Target, the response regulatory domain of the peroxide stress-activated histidine kinase mak3 from Schizosaccharomyces pombe: KILIAEDNPIVRMTLKKQLEHLGMDVDAAEDGKETLQIFESHPDNYYQVCFVDYHMPVYDGLEVTRRMRKIERKHGCAPLPIFALTADMQPTMETQFQEVGITHYLSKPFKKETLIKMLLQYL

Starting minibinder: GAKEERIREIRADLELLRELIPPIGKGIVKLEKELKANAKDKKKAKKIRKNLREDRAFFPQNTIDFPEAEAELAEVKAQ

Modelled complex:
């Protein structure tokens, strides 16, 4: 079960369809607040991977990650693998990703092979 | 056999990419119209340009997946 967080409706639809084509079951959120609500509404370890857009309204991808890690620490469960989605990687982003606990990042647009490669590491 | 199974897989990939063309194309056209209508509102225009840039990048003919899948299908069929 995969959670995706993306505010652009076309990118959200495309990623959801690509993952479903690969056989994944996908829940999608439009912003960071909805992402956290969906995440908290399910039991621990319900999701195996989360894709989170770096730039989102309300809470961006960094803030969503920070809050998920706090929830996970409170519950004592393993950290969910989180992939940050970005259109343009800046030099400072990698440090920020490591500080908040982002697992990997993907450049948009993403290839089918890149999605498969990343998912095989965590599924 | 294995050749036939690979052809079916590639055809399924192409079908997904073709299914994305109408909704992405419609989204691009809508954003282009919205950009013209909101050109004077710098905040709205910046957001529309961001989404437009992303939507164009995801259009299947602009991604590497579409031509790679077509080329592979042709190669497998020729074997």

All structures and outcomes here come from computer models, and none has been checked by experiment.

## Variant 1

With E54D, F58E and D65F, all in helix 2, the design scores far below the start. No reliable complex emerges. Binder Glu54 had paired with target Lys108, and Phe58 had covered target Val11, Thr14, Pro109 and Phe110. Putting charge on that largely nonpolar patch is a plausible cause, though the swaps are not separated.

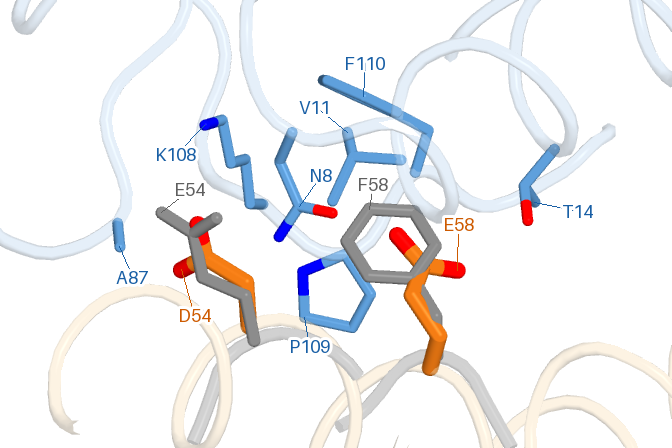
E54D and F58E near target Val11, Lys108 and Phe110, with old side chains gray, new ones orange and target residues blue. Dashes in these pictures mark polar contacts in a single prediction; a bond that most other predictions lack is treated as absent in the text.

## Variant 2

N51F, F58I and D65E, again in helix 2, give a better predicted binder, which becomes the baseline. Where binder Asn51 met only target Asn8, Phe51 lies across Asp7, Asn8 and Pro9, a broader fit that may explain the gain. Binder Ile58 trades target Lys108 and Phe110 for Ile10, while Glu65 rests against target Lys111.

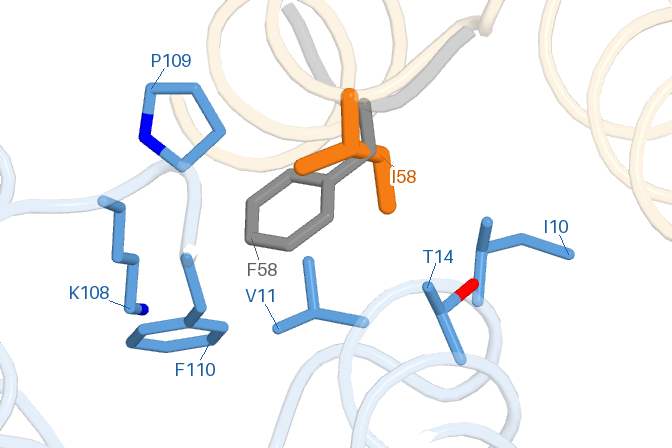
F58I among target Ile10, Val11, Thr14 and Pro109.

## Variant 3

Combining P23A in helix 1 with E54Q and I58F leaves predicted binding about level, so the baseline stays. Binder Ala23 only grazes target Met13. Gln54 keeps the hydrogen bond to target Asn8 but loses the Lys108 salt bridge, while Phe58 regains target Lys108 and Phe110. Gains and losses may cancel.

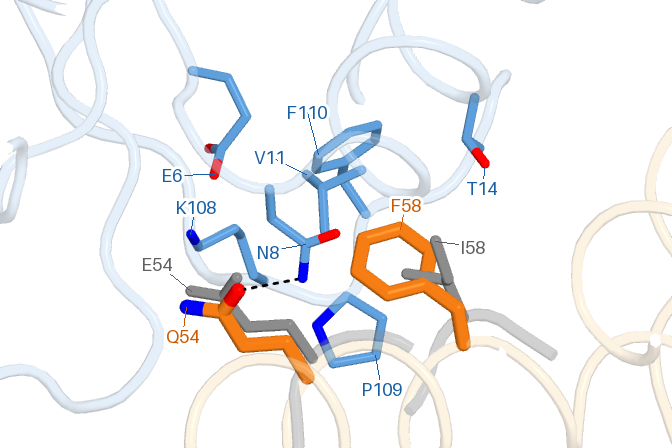
I58F and E54Q beside target Asn8, Lys108 and Phe110.

## Variant 4

The helix 2 swaps P60G and A69D are predicted to tighten binding and are carried forward. Neither position steadily touches the target, so any effect is probably indirect. Removing a proline might let the helix settle differently. Binder Leu16, Glu19 and Leu20 all gain contact with target Lys17, though Ile58 leaves target Ile10.

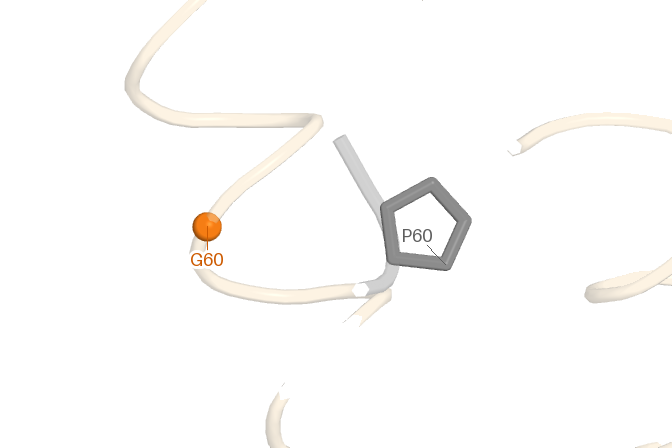
P60G, with the old binder laid onto the new pose and no target residue near enough to draw.

## Variant 5

I24Q in helix 1, with F51L and E54Y, makes a much poorer predicted binder. The model cannot place it with confidence. The swaps put a polar group where binder Ile24 met target Ile10, remove the ring at 51, and take away the acid facing target Lys108. Any of these could contribute.

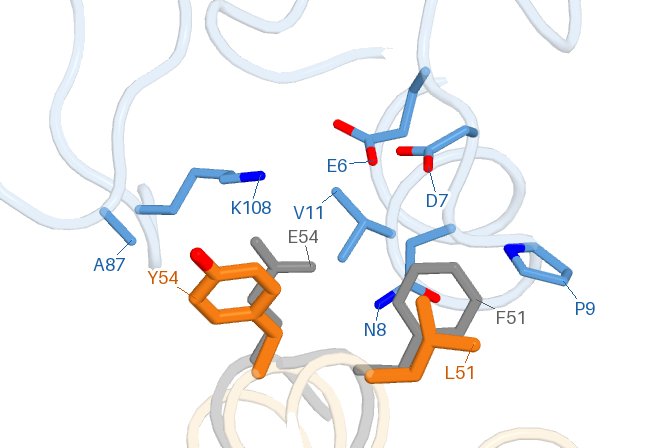
E54Y and F51L near target Asp7, Asn8, Pro9 and Lys108.

## Variant 6

A12Q, I24L and F51M together score far below the baseline. Binder position 12, in helix 1, still just brushes target His21, and Leu24 still meets target Ile10. Met51, however, keeps Asn8 but loses Asp7 and Pro9, suggesting that a flexible chain covers this part of the target less well than a ring.

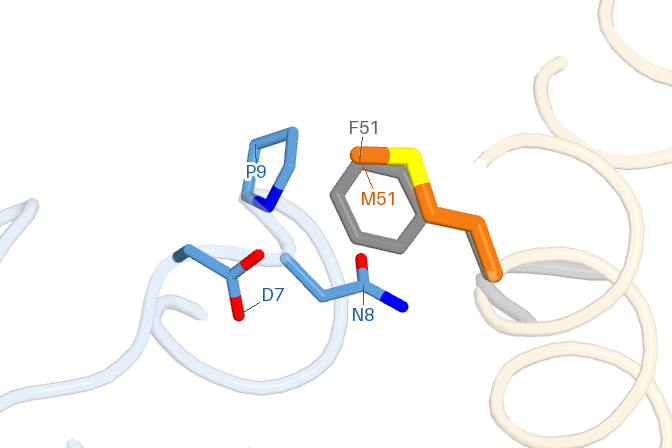
F51M against target Asp7, Asn8 and Pro9.

## Variant 7

Swapping in L16T on helix 1 and Q61Y on helix 2 is expected to weaken binding greatly. The shorter binder Thr16 hydrogen-bonds to target His21 but gives up Lys17 and Gln18, and binder Asp13 loses its own bond to His21. Tyr61 reaches target Lys111 but lacks glutamine's hydrogen bond to the Phe110 backbone.

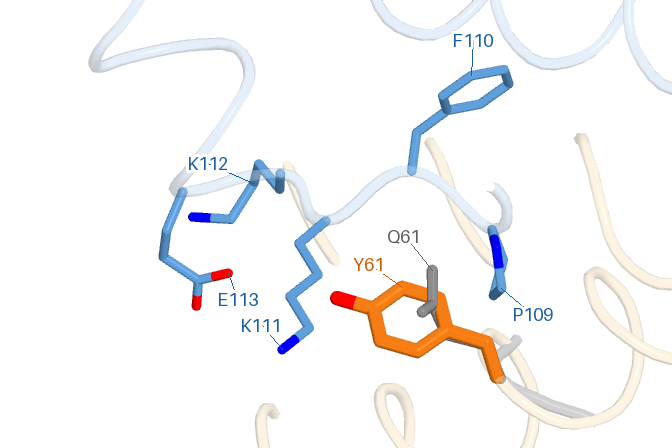
Q61Y beside target Pro109, Phe110 and Lys111.

## Variant 8

The variant with P23A and A57P is predicted to bind far more weakly. It has no dependable pose. P23A was present in variant 3 without net harm, so suspicion falls on binder position 57, where alanine sat against target Pro109. Proline lacks a backbone NH and may distort helix 2.

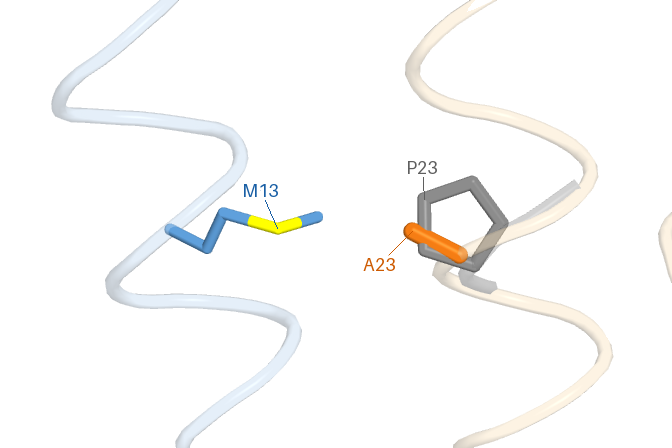
P23A near target Met13, with the variant laid onto the earlier design's pose.

## Variant 9

L16I and L20H, both in helix 1, yield a far poorer predicted binder. Binder Ile16 retains only target His21, His20 loses target Thr14, and Glu19 no longer pairs with target Lys17. Leucine's shape and nonpolar surface seem better suited to lying along this target helix.

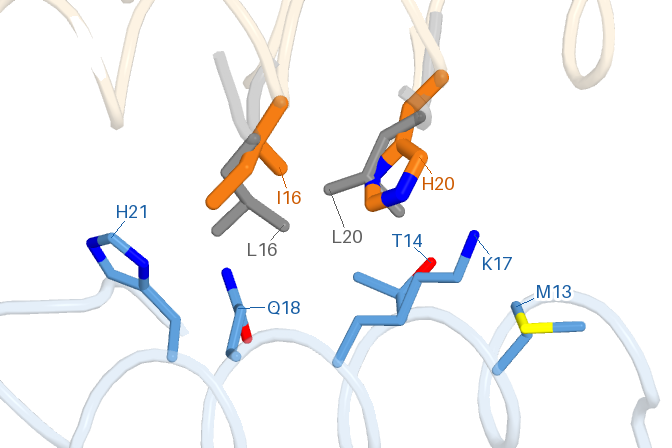
L20H and L16I facing target Thr14, Lys17, Gln18 and His21.

## Variant 10

With L16M and F51I, the score falls far below the baseline. Binder Met16 holds target Gln18 and His21 but not Lys17. Ile51 hardly reaches target Asn8, and its neighbour Lys50 loses a salt bridge to target Asp7. Both swaps stay hydrophobic, so shape appears to matter too.

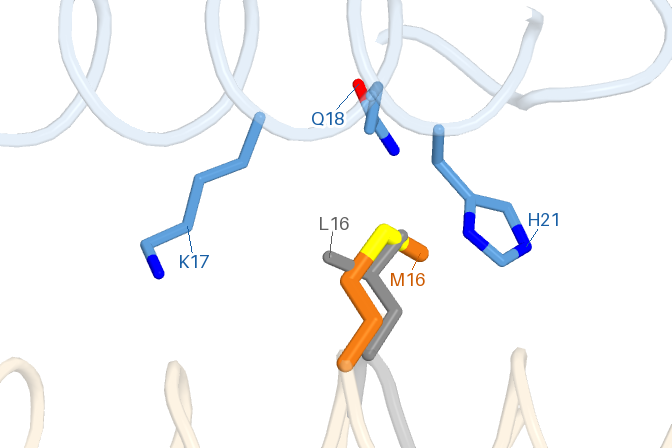
L16M beside target Lys17, Gln18 and His21.

## Variant 11

I24L plus D55K is expected to be a much weaker binder. No trustworthy pose is found. Binder Asp55, in helix 2, had hydrogen-bonded to target Asn8 and touched Ile10. Since Leu24 allowed a pose in variant 6, the long, positive lysine is the likelier disruption.

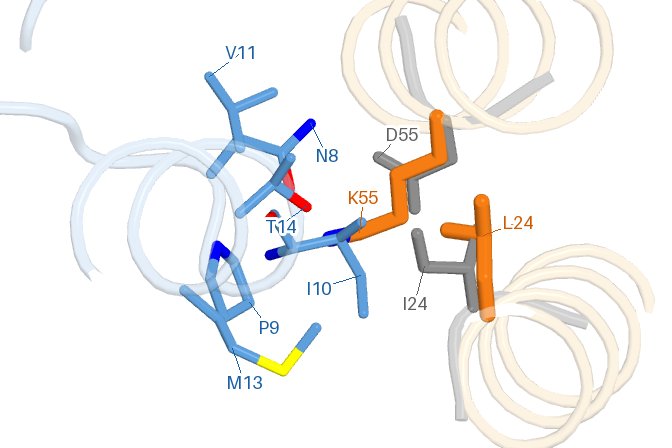
I24L and D55K near target Asn8 and Ile10, with the variant laid onto the earlier design's pose.

## Variant 12

L16V, K50R and E54R are predicted to weaken binding sharply. The complex cannot be modelled reliably. In the baseline, Lys50 on helix 2 pairs with target Asp7 and Asp53, and Glu54 with target Lys108. Arginine at 54 could repel that lysine, while valine shortens binder position 16.

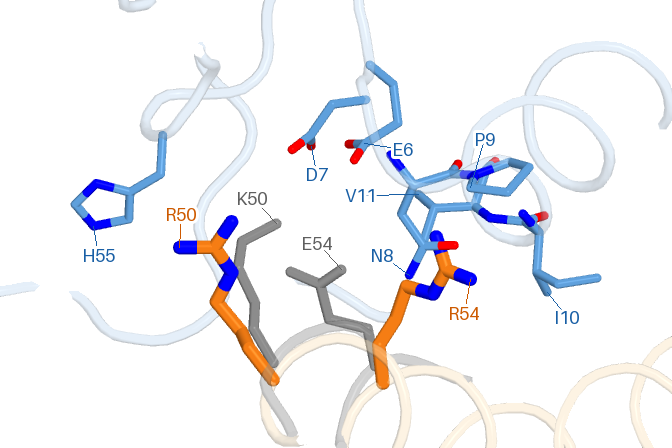
E54R and K50R near target Glu6, Asp7 and Asn8, with the variant laid onto the earlier design's pose.

## Variant 13

Pairing F51I with E54Q produces a much poorer predicted binder. Binder Ile51 again barely meets target Asn8, and Lys50 again loses target Asp7. Gln54 still bonds to Asn8 but drops Val11 and Lys108. Variant 3 carried E54Q without net loss, which points toward the missing ring.

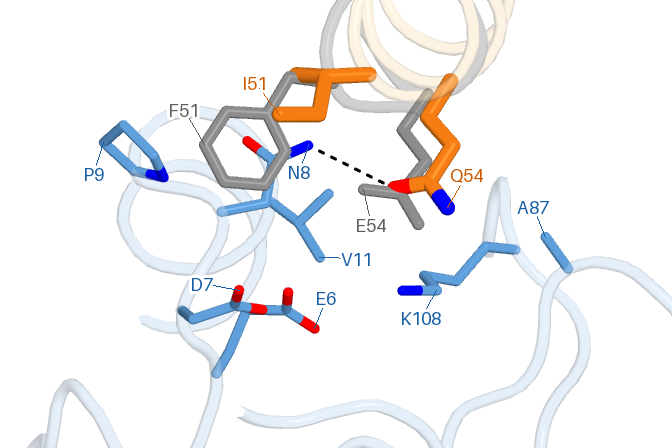
E54Q and F51I around target Asp7, Asn8 and Lys108.

## Variant 14

The F51Y and D55Q variant scores below the baseline. Binder Tyr51 adds hydrogen bonds to the side chain and backbone of target Asp7 but leaves Pro9. Gln55 still touches target Ile10, without aspartate's bond to Asn8. The new polar contacts apparently do not repay these losses.

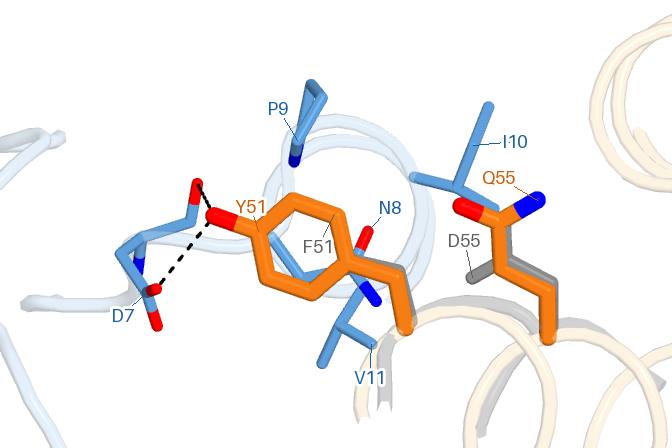
F51Y and D55Q beside target Asp7, Asn8, Pro9 and Ile10.

## Variant 15

E54D with D55L is predicted to bind more weakly. The shorter binder Asp54 keeps the salt bridge to target Lys108, and Leu55 stays against target Ile10, but neither hydrogen-bonds to Asn8. Binder Gln61 also loses its bond to target Phe110. Keeping the charge pair alone seems insufficient.

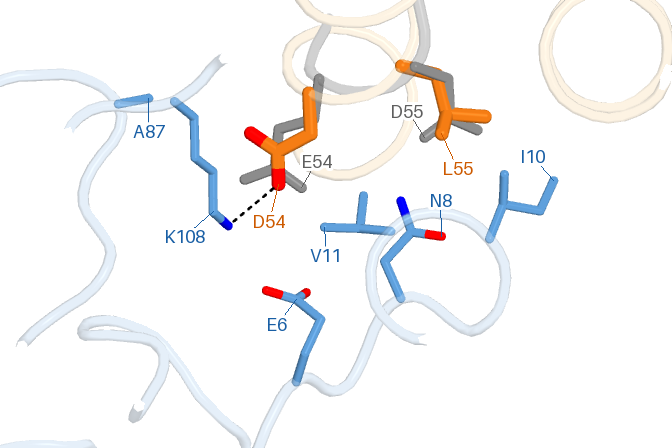
E54D and D55L near target Asn8, Ile10 and Lys108.

## Variant 16

F51Y, D55L and A57G add up to a poorer predicted binder. Binder Tyr51 again bonds to target Asp7 and loses Pro9, and Leu55 cannot offer a side-chain hydrogen bond to target Asn8. Without alanine's methyl group, Gly57 scarcely contacts target Pro109.

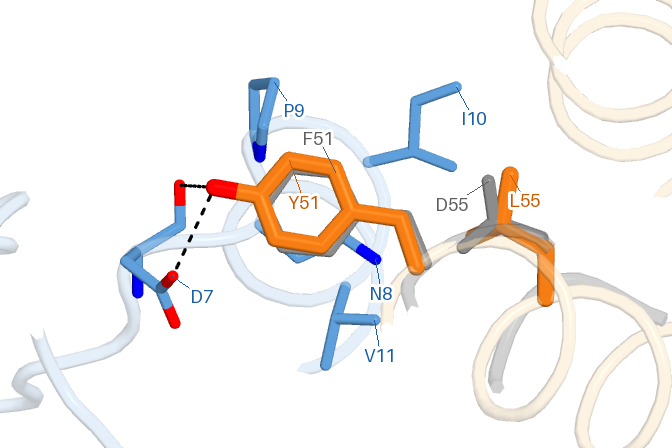
F51Y and D55L facing target Asp7, Asn8 and Ile10.

## Variant 17

A design carrying I24L and A57I is expected to be a weaker binder. The swapped residues keep their target partners, Ile10 and Pro109 respectively, so those contacts do not explain the drop. Added bulk at 57 may nudge helix 2, since binder Ile58 exchanges target Thr14 for Pro109 and Gln61 loses its bond to target Phe110.

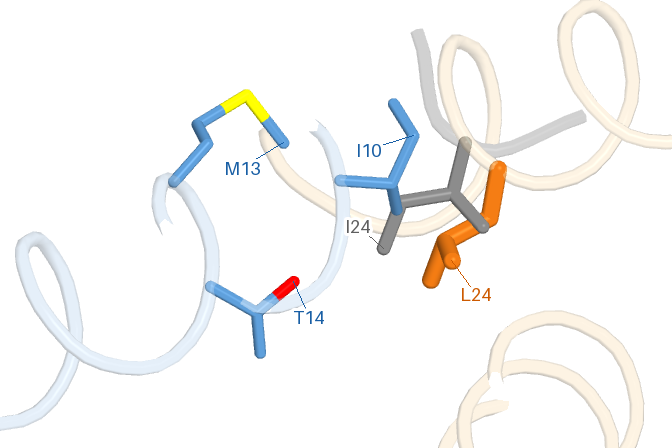
I24L near target Ile10, Met13 and Thr14.

## Variant 18

F51I, E54A and I58V score far below the baseline. All are smaller side chains. Binder Ile51 and Ala54 only skim target Asn8, the salt bridge to target Lys108 disappears, and Val58 keeps target Thr14 but loses Val11. Helix 2 probably no longer fills the surface it covered.

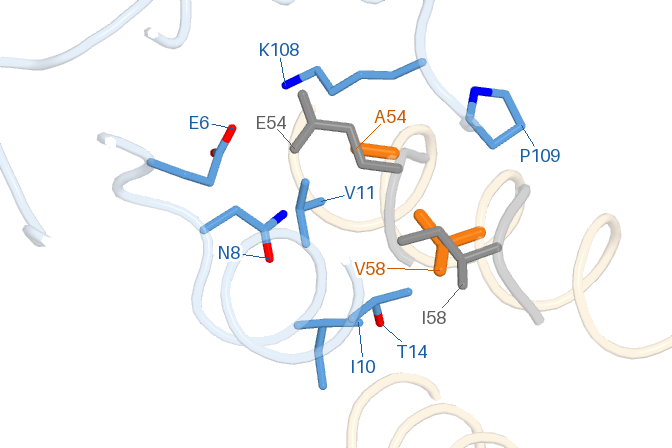
I58V and E54A near target Asn8, Val11, Thr14 and Lys108.

## Variant 19

E15A, E19Q and G27A, all in helix 1, are predicted to bind more tightly and are kept. Binder position 15 has no lasting target contact, and Gln19 gives up the salt bridge to target Lys17. Ala27 newly rests on target Ile10. That contact and alanine's preference for helices may account for the gain, though no swap is isolated.

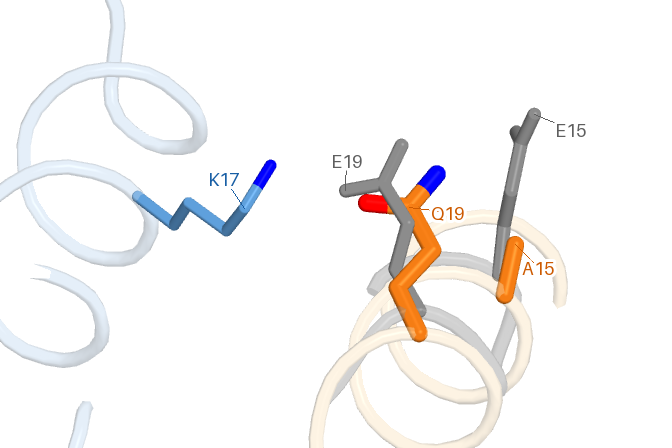
E19Q and E15A, shown with target Lys17.

## What the predictions favor

Variant 19 is the best design overall and scores far above the start. It carries E15A, E19Q, G27A, N51F, F58I, P60G, D65E and A69D.

Final sequence: GAKEERIREIRADLALLRQLIPPIGKAIVKLEKELKANAKDKKKAKKIRKFLREDRAIFGQNTIEFPEDEAELAEVKAQ

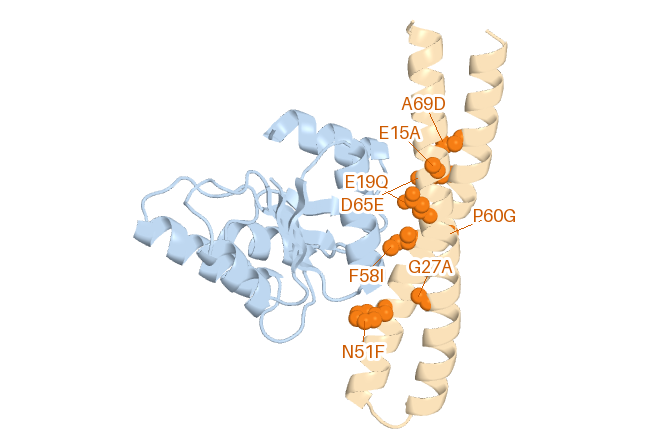
The whole final complex, with the target pale blue, the binder pale orange and side chains that differ from the start as orange spheres.

Most swaps came in groups, so these preferences are inferences. On binder helix 1, the predictions favor nonpolar side chains along the target helix: Leu16 against Lys17, Gln18 and His21, Leu20 against Thr14 and Lys17, and Ile24 and Ala27 against Ile10. Binder Asp13, never varied, links to target His21 and Lys112.

On helix 2, they favor Phe51 over target Asp7, Asn8 and Pro9, with Glu54 and Asp55 hydrogen-bonding to Asn8. Binder Lys50 meets the target's acidic Glu6, Asp7 and Asp53, while Glu54 pairs with target Lys108. A small Ala57 suits target Pro109, a hydrophobic Ile58 suits Val11 and Thr14, and Gln61 bonds to the Phe110 backbone.

The predictions argue against non-aromatic residues at binder position 51, replacing Leu16 or Asp55, positive charge at 54 or 55, proline at 57, and an acid at 58.